Substitutions in an antibody Fv against a Bacteroidales winged helix-turn-helix domain-containing protein

Target sequence: MIKSDIGINAGVIWQLLSEKGQIFIVELAELTRYSDFHLALALGWLAREDKIRFEYIDGDLYAKLNQLSSEMYY

Starting Fv, with VH and VL each numbered sequentially: VH: QVQLVQSGAEVKKPGSSVKVSCKASGGTSRKYYFSWVRQAPGQGLEWMGRILTLLGITNYAQKFQGRVTITADKSTSTAYMELSSLRSEDTAVYYCARTDLGKRRPKGGLAYWGQGTLVTVSS VL: DIQMTQSPSSVSASVGDRVTITCRASQGISNRLAWYQQTPGKAPKLLIYAASSLQSGVPSRFSGSGSGTDFTLTISSLQPEDFATYYCQQHSSNPSTFGPGTKVDIK

Folding the sequences together gives this model.
Amino acid sequence: MIKSDIGINAGVIWQLLSEKGQIFIVELAELTRYSDFHLALALGWLAREDKIRFEYIDGDLYAKLNQLSSEMYY
Amino acid sequence: QVQLVQSGAEVKKPGSSVKVSCKASGGTSRKYYFSWVRQAPGQGLEWMGRILTLLGITNYAQKFQGRVTITADKSTSTAYMELSSLRSEDTAVYYCARTDLGKRRPKGGLAYWGQGTLVTVSS
Amino acid sequence: DIQMTQSPSSVSASVGDRVTITCRASQGISNRLAWYQQTPGKAPKLLIYAASSLQSGVPSRFSGSGSGTDFTLTISSLQPEDFATYYCQQHSSNPSTFGPGTKVDIK
């Protein structure tokens, strides 16, 4: 089902970002081999869940992980 | 290896709009930035804006914000630049250009240029 | 926006001369600077990217140096085809900006 595939694709992208911290958008397309459409849906899924943000670094658009440092009870 | 071919010269009246096309050929690259640069007669280069075709995300120079629209059609590998509310000072050669994407990052710089499109705005 | 300036605005030189052109950014741009050559009636041609990296097919007499705010293009031995206008461009920050150009003329 296309909806469940979006969630799976979002999970793959999230894992890549967990490993690299930030990835150039075109590199994400190359690493995942997702179509532009499916990449955009998965990025939208992650952005909707506030898991990622988009940022320009040296003029290029990156997806970055929204990860908070957590000392649960400090 | 990448060739950029632009649409032909245009003569326009003040207040009208112009839409210039730029077709990329050669290579099957995922290189998605199309940039537009103009040059008025006897003047330097002026960056107008670009599009990242992957997501349709645009960046425009503030001078052109509100008047320029950059679009792309991925099925034809063609970018478009539309400039509205034309004035005589918009008379220029309009170039499209693309970066070379190295190892999954842009190398920087505009490695590929179209031949230019002269747009003349006169009453 | 990042302002780019170039010096000199023009230079008269002879074949065989060493020509040096400088470019200055209004704020730090690390190595995110490109140099272009433009002959009249033609599109610009990329010479140098990343401040100092020579573009494929560009003669080795062209070199670039600098980082941060101050950059230099050098032509070690000027050739007849090098009489042109040279532009720097920053792409560290959107919008990208060009310098005003430096014209290299025959003396």

Every structure and outcome here is a computed prediction, and none has been confirmed by experiment.

1. Predicted affinity (VL R32N/S92G): an improvement over the starting sequence. In CDR-L1, VL N32 replaces the arginine's salt bridge to target D58 with a hydrogen bond and still rests against that residue. In CDR-L3, VL G92 keeps the main-chain hydrogen bond to target G59, which needs no side chain. VH L55 also gains contact with target D36. Neither substitution can be credited alone, and both enter the parent sequence.

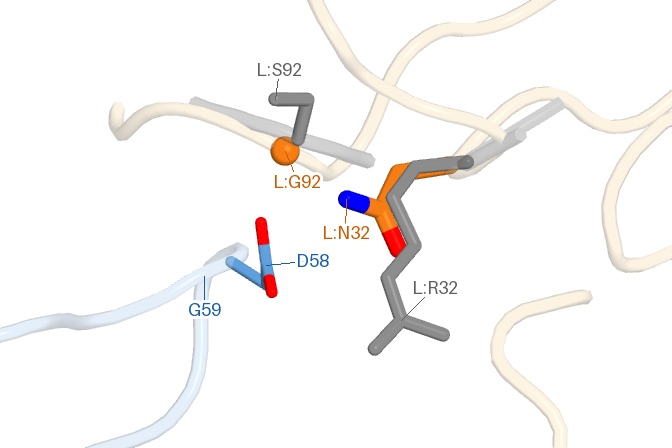
VL R32N/S92G beside target D58 and G59, with old side chains in gray, new ones in orange and target residues in blue. The close-ups each come from a single predicted structure, whose polar contacts are dashed; the description keeps to bonds found in a majority of the models.

2. All told, the VH L55F/VL S30N mutant is predicted to bind more strongly than the parent sequence. VH L55 in CDR-H2 leans on target D36, whereas the larger phenylalanine also covers I25, L39, A40 and L43, a hydrophobic patch on the target's helices. VL N30 turns a marginal contact with target D58 into a hydrogen bond. Either change could outweigh the salt bridges lost from VH R30 to target D36 and from VH R104 to target E27. Both substitutions are kept.

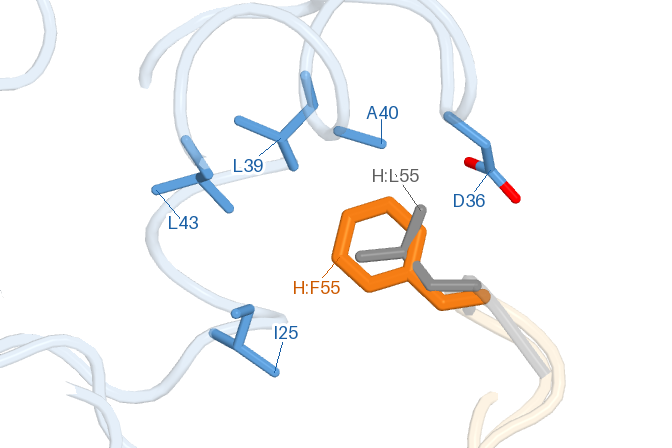
VH L55F with target I25, D36, L39, A40 and L43.

3. If the binder undergoes VL N94S, its complex with the target is expected to form less readily. VL N94 only grazes target Y56 and G59, and the shorter serine makes no lasting contact. That light touch may be useful, though it is thin evidence for a cause. The parent sequence keeps VL N94.

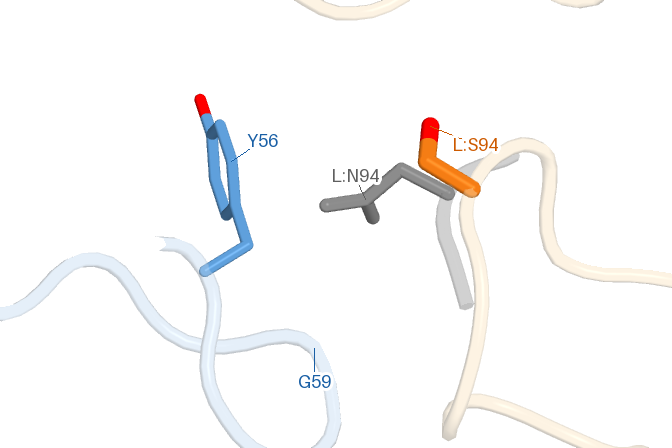
VL N94S with target Y56 and G59.

4. VH F55K/VL N32K appears severely detrimental to predicted binding. The mutant cannot be placed reliably on the target, so its contacts are unknown. Lysine at VH 55 would bring a charge to the hydrophobic patch that phenylalanine covers, a plausible cost. The effect of replacing VL N32, which hydrogen-bonds to target D58, cannot be separated from this. Both substitutions are dropped.

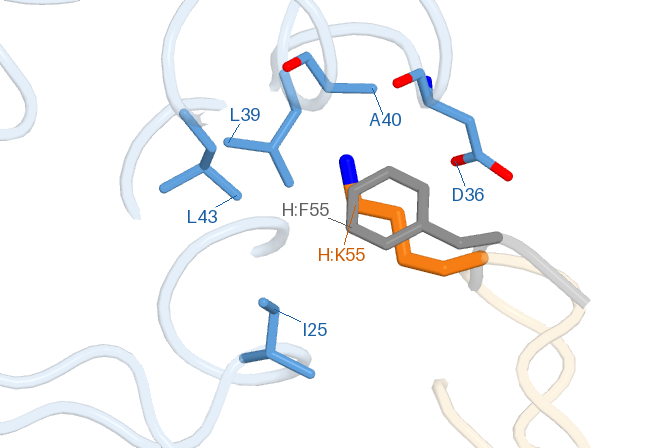
VH F55K, laid onto the parent's pose, with target I25, D36, L39, A40 and L43.

5. VH Y33L leaves the Fv a much weaker binder in the prediction. The CDR-H1 tyrosine lies against target F24 and hydrogen-bonds to target D60, while the leucine mutant yields no trustworthy binding geometry. Leucine has neither the ring nor the hydroxyl, so it probably removes an anchor. VH Y33 stays.

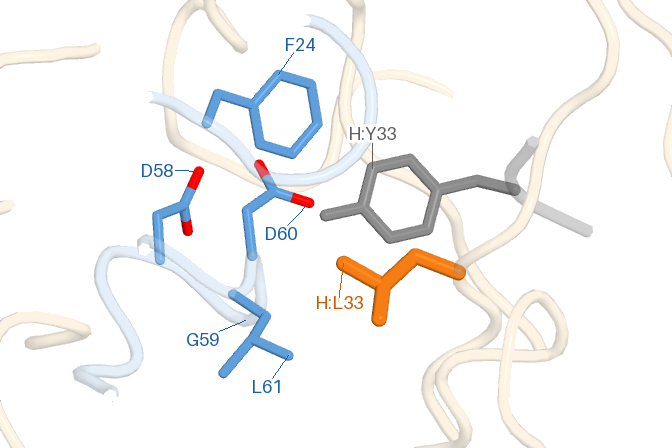
VH Y33L with target F24, D58, G59, D60 and L61.

6. Against the parent sequence, VH L54Q likely loses on computed binding. The leucine nestles among target I25, V26, D36 and L39. Glutamine retains only D36, to which it adds a hydrogen bond, and neighbouring VH F55 loses target A40 and L43. Gains elsewhere, including a salt bridge from VH K31 to target E30, apparently do not repay the lost hydrophobic contact. VH L54 is retained.

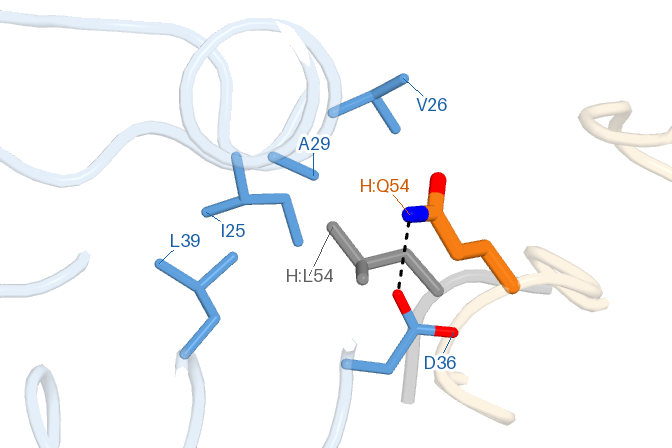
VH L54Q with target I25, V26, A29, D36 and L39.

7. Predicted affinity (VH P106S): an improvement over the parent sequence. The CDR-H3 proline sits against target F24 and D60, but serine has no persistent partner. VH L52 gains target I25, while VH Y33 loses target F24 and VH R104 loses target E27. These contacts do not explain the gain, although removing proline may let the loop settle more comfortably. The substitution is carried forward.

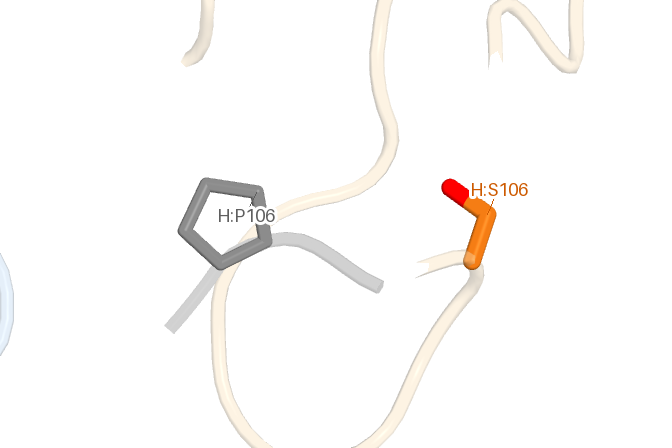
VH P106S, with the earlier binder laid onto the new pose and no target residue near enough to draw.

8. All told, the VH R50K mutant is predicted to bind more weakly. Both residues at this CDR-H2 position hydrogen-bond to the backbone of target G59, so the contacts leave the difference unexplained. Arginine's longer reach and flat guanidinium group may give that bond better geometry. The parent sequence is unchanged.

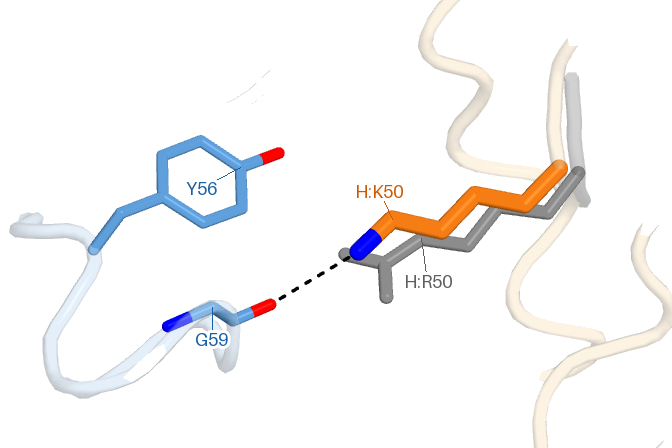
VH R50K with target Y56 and G59.

9. If the binder takes on VH R50Y/T53R, the complex is expected to form less readily. VH Y50 only skims target Y56 and G59 and lacks the arginine's hydrogen bond, while VH 53 remains on the fringe of target D36. VH K31 also loses its hold on target V26 and its salt bridge to target D36. The missing bond at VH 50 is a plausible cause, but the pair does not isolate it. Neither substitution is kept.

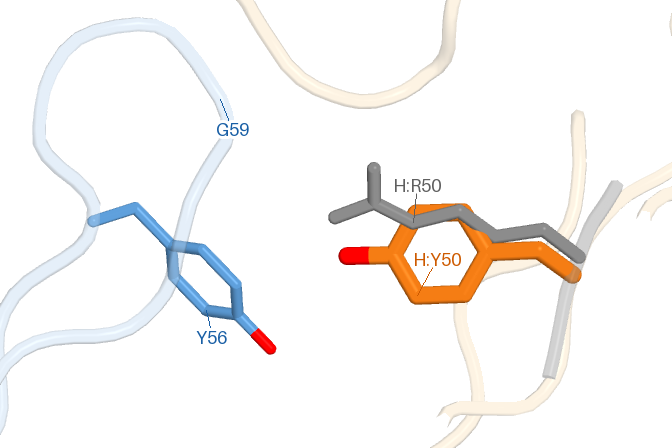
VH R50Y with target Y56 and G59.

10. VH I57Y/VL N94D appears strongly detrimental to modelled binding. VH I57 lightly brushes target I25, Y56 and L61, whereas tyrosine settles against Y56 alone. VL D94 stays close to target Y56 but loses the faint contact with G59. Such modest changes do not account for so large a decline. Added bulk at VH 57, or a negative charge near the target's acidic D58 and D60, might contribute. Both substitutions are discarded.

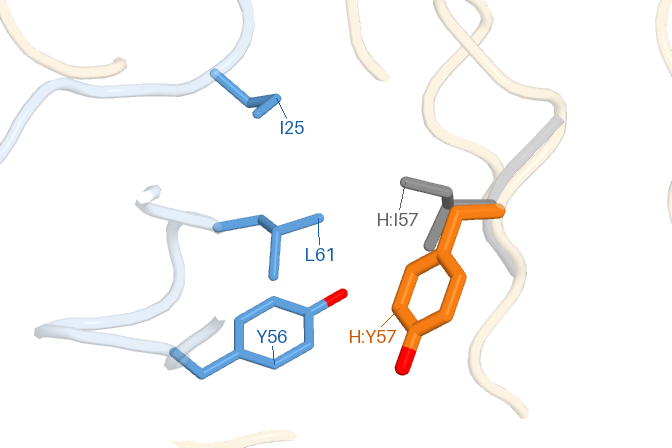
VH I57Y with target I25, Y56 and L61.

11. VH K31Y leaves the Fv a stronger predicted binder. The CDR-H1 lysine touches target V26 and forms a salt bridge with target D36. Tyrosine spreads across target V26, A29 and D36 and hydrogen-bonds to the aspartate. A ring with a polar tip seems well suited to a spot where nonpolar surface meets an acid. VH Y31 joins the parent sequence.

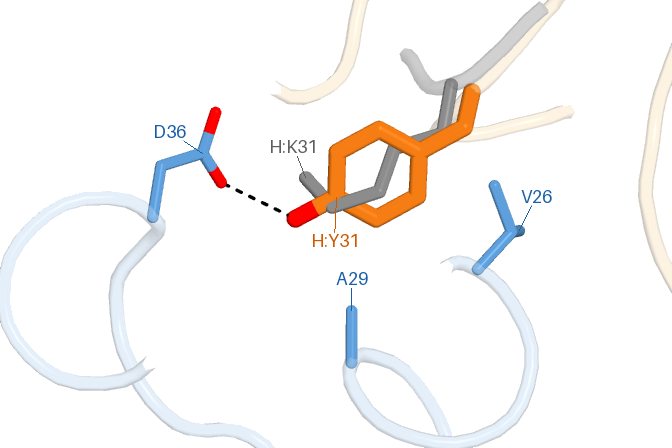
VH K31Y with target V26, A29 and D36.

12. Against the parent sequence, VL H91N likely ties on predicted binding. Both side chains make only glancing contact with target D58 and G59. In CDR-H3, the changes include VH R105 gaining a salt bridge to target E27 and a hydrogen bond to target Y62, and VH L101 losing target V26. These shifts bring no clear net benefit, so VL H91 stays.

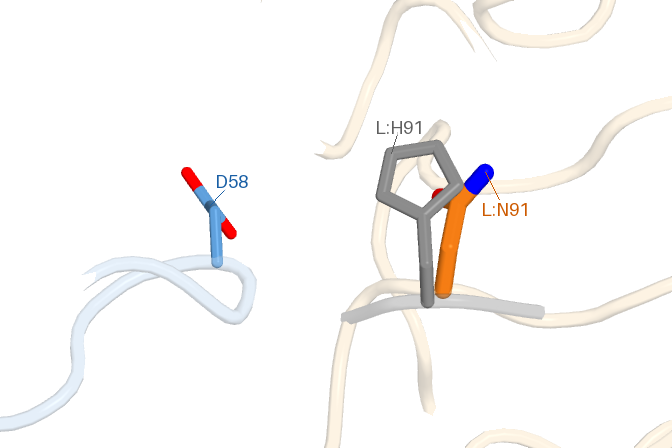
VL H91N with target D58.

13. Predicted affinity (VH L54V): a decline from the parent sequence. Valine reaches target D36 but not I25, V26 or L39. VH F55 again loses target A40 and L43, and VH Y31 loses its hydrogen bond to target D36. Together with the glutamine mutant, this suggests that the site needs both leucine's length and its nonpolar character, partly to seat its neighbours. The substitution is dropped.

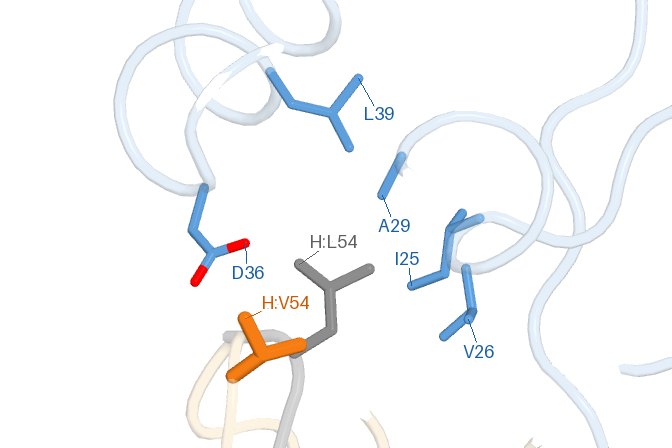
VH L54V with target I25, V26, A29, D36 and L39.

14. All told, the VH Y33F mutant is computed to bind more weakly. Removing just the hydroxyl removes the hydrogen bond to target D60 and leaves the ring scarcely in contact with it. This points to a real contribution from that bond, while the steeper fall with leucine, in an earlier parent sequence, suggests that the ring helps too. Tyrosine is retained.

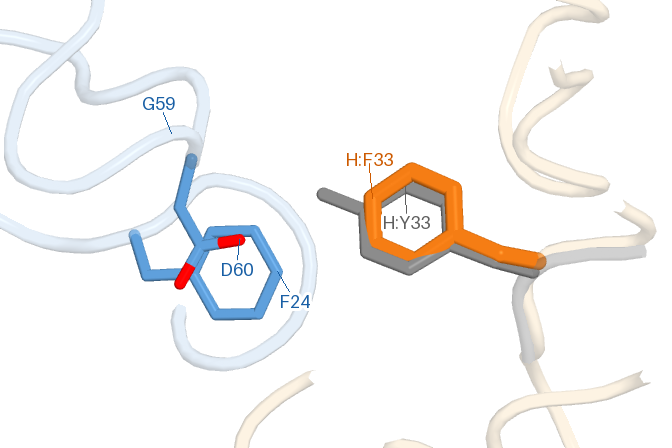
VH Y33F with target F24, G59 and D60.

15. If the binder undergoes VH Y31F/L52F, the complex is expected to form far less readily. VH F31 keeps target V26 and A29 but loses D36, hydrogen bond included. VH F52 keeps target I25 and trades V26 for L61. Beyond these sites, VH Y33 picks up target Y56 and L61, VH R50 loses its bond to target G59, and VH L54 leaves target I25 and V26. The interface seems to shift, though neither substitution can be blamed alone. Neither is adopted.

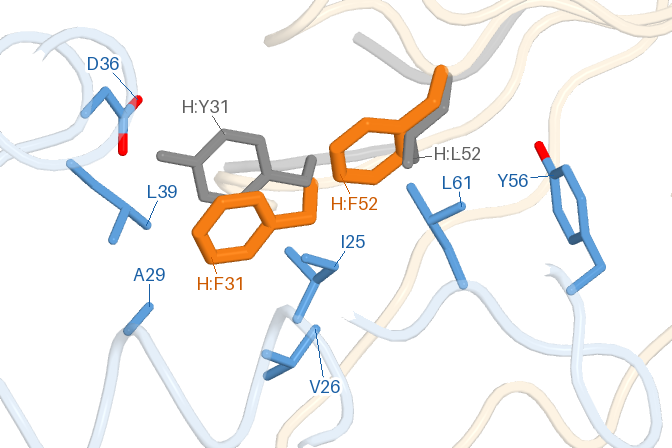
VH Y31F/L52F, with the earlier binder laid onto the new pose, beside target I25, V26, A29, D36, L39, Y56 and L61.

The best design overall carries VH K31Y/L55F/P106S and VL S30N/R32N/S92G. It is predicted to bind far better than the starting Fv, and its interface is modelled with confidence.

Final sequence: VH: QVQLVQSGAEVKKPGSSVKVSCKASGGTSRYYYFSWVRQAPGQGLEWMGRILTLFGITNYAQKFQGRVTITADKSTSTAYMELSSLRSEDTAVYYCARTDLGKRRSKGGLAYWGQGTLVTVSS VL: DIQMTQSPSSVSASVGDRVTITCRASQGINNNLAWYQQTPGKAPKLLIYAASSLQSGVPSRFSGSGSGTDFTLTISSLQPEDFATYYCQQHGSNPSTFGPGTKVDIK

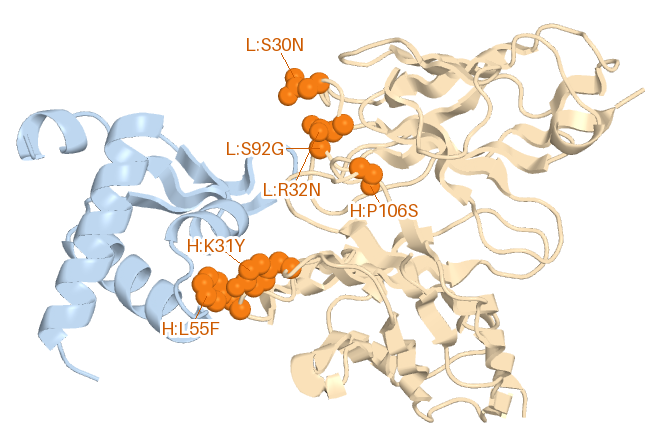
The whole final complex, with the target in pale blue, the binder in pale orange and side chains that differ from the start as orange spheres.

On the target's helical patch of I25, V26, L39, A40 and L43, the predictions favor well-fitted hydrophobic side chains: leucine at VH 54 and, on the evidence of paired substitutions, phenylalanine at VH 55 and leucine at VH 52. They favor tyrosine at VH 31 and VH 33, where the hydroxyls reach target D36 and D60 respectively. Framework VH K74 also pairs with target D36, VH N59 hydrogen-bonds to target Y56, and VH L101 covers target F24 and V26, though no mutant tests these positions.

At the target's D58 and G59 loop, the predictions favor hydrogen-bond donors. Arginine at VH 50 and the main chain of VL G92 engage the backbone of target G59, and asparagines at VL 30 and VL 32, each introduced in a pair, engage target D58. Serine is preferred to proline at VH 106 despite making no steady contact, and asparagine to serine at VL 94.

The predictions disfavor shortening VH L54 or making it polar, removing the hydroxyl of VH Y33, and replacing VH R50 even with lysine. Lysine at VH 55 or VL 32, aromatic bulk at VH 52 or VH 57, phenylalanine at VH 31 and aspartate at VL 94 also merit caution, since each belongs to a pair with a large predicted loss.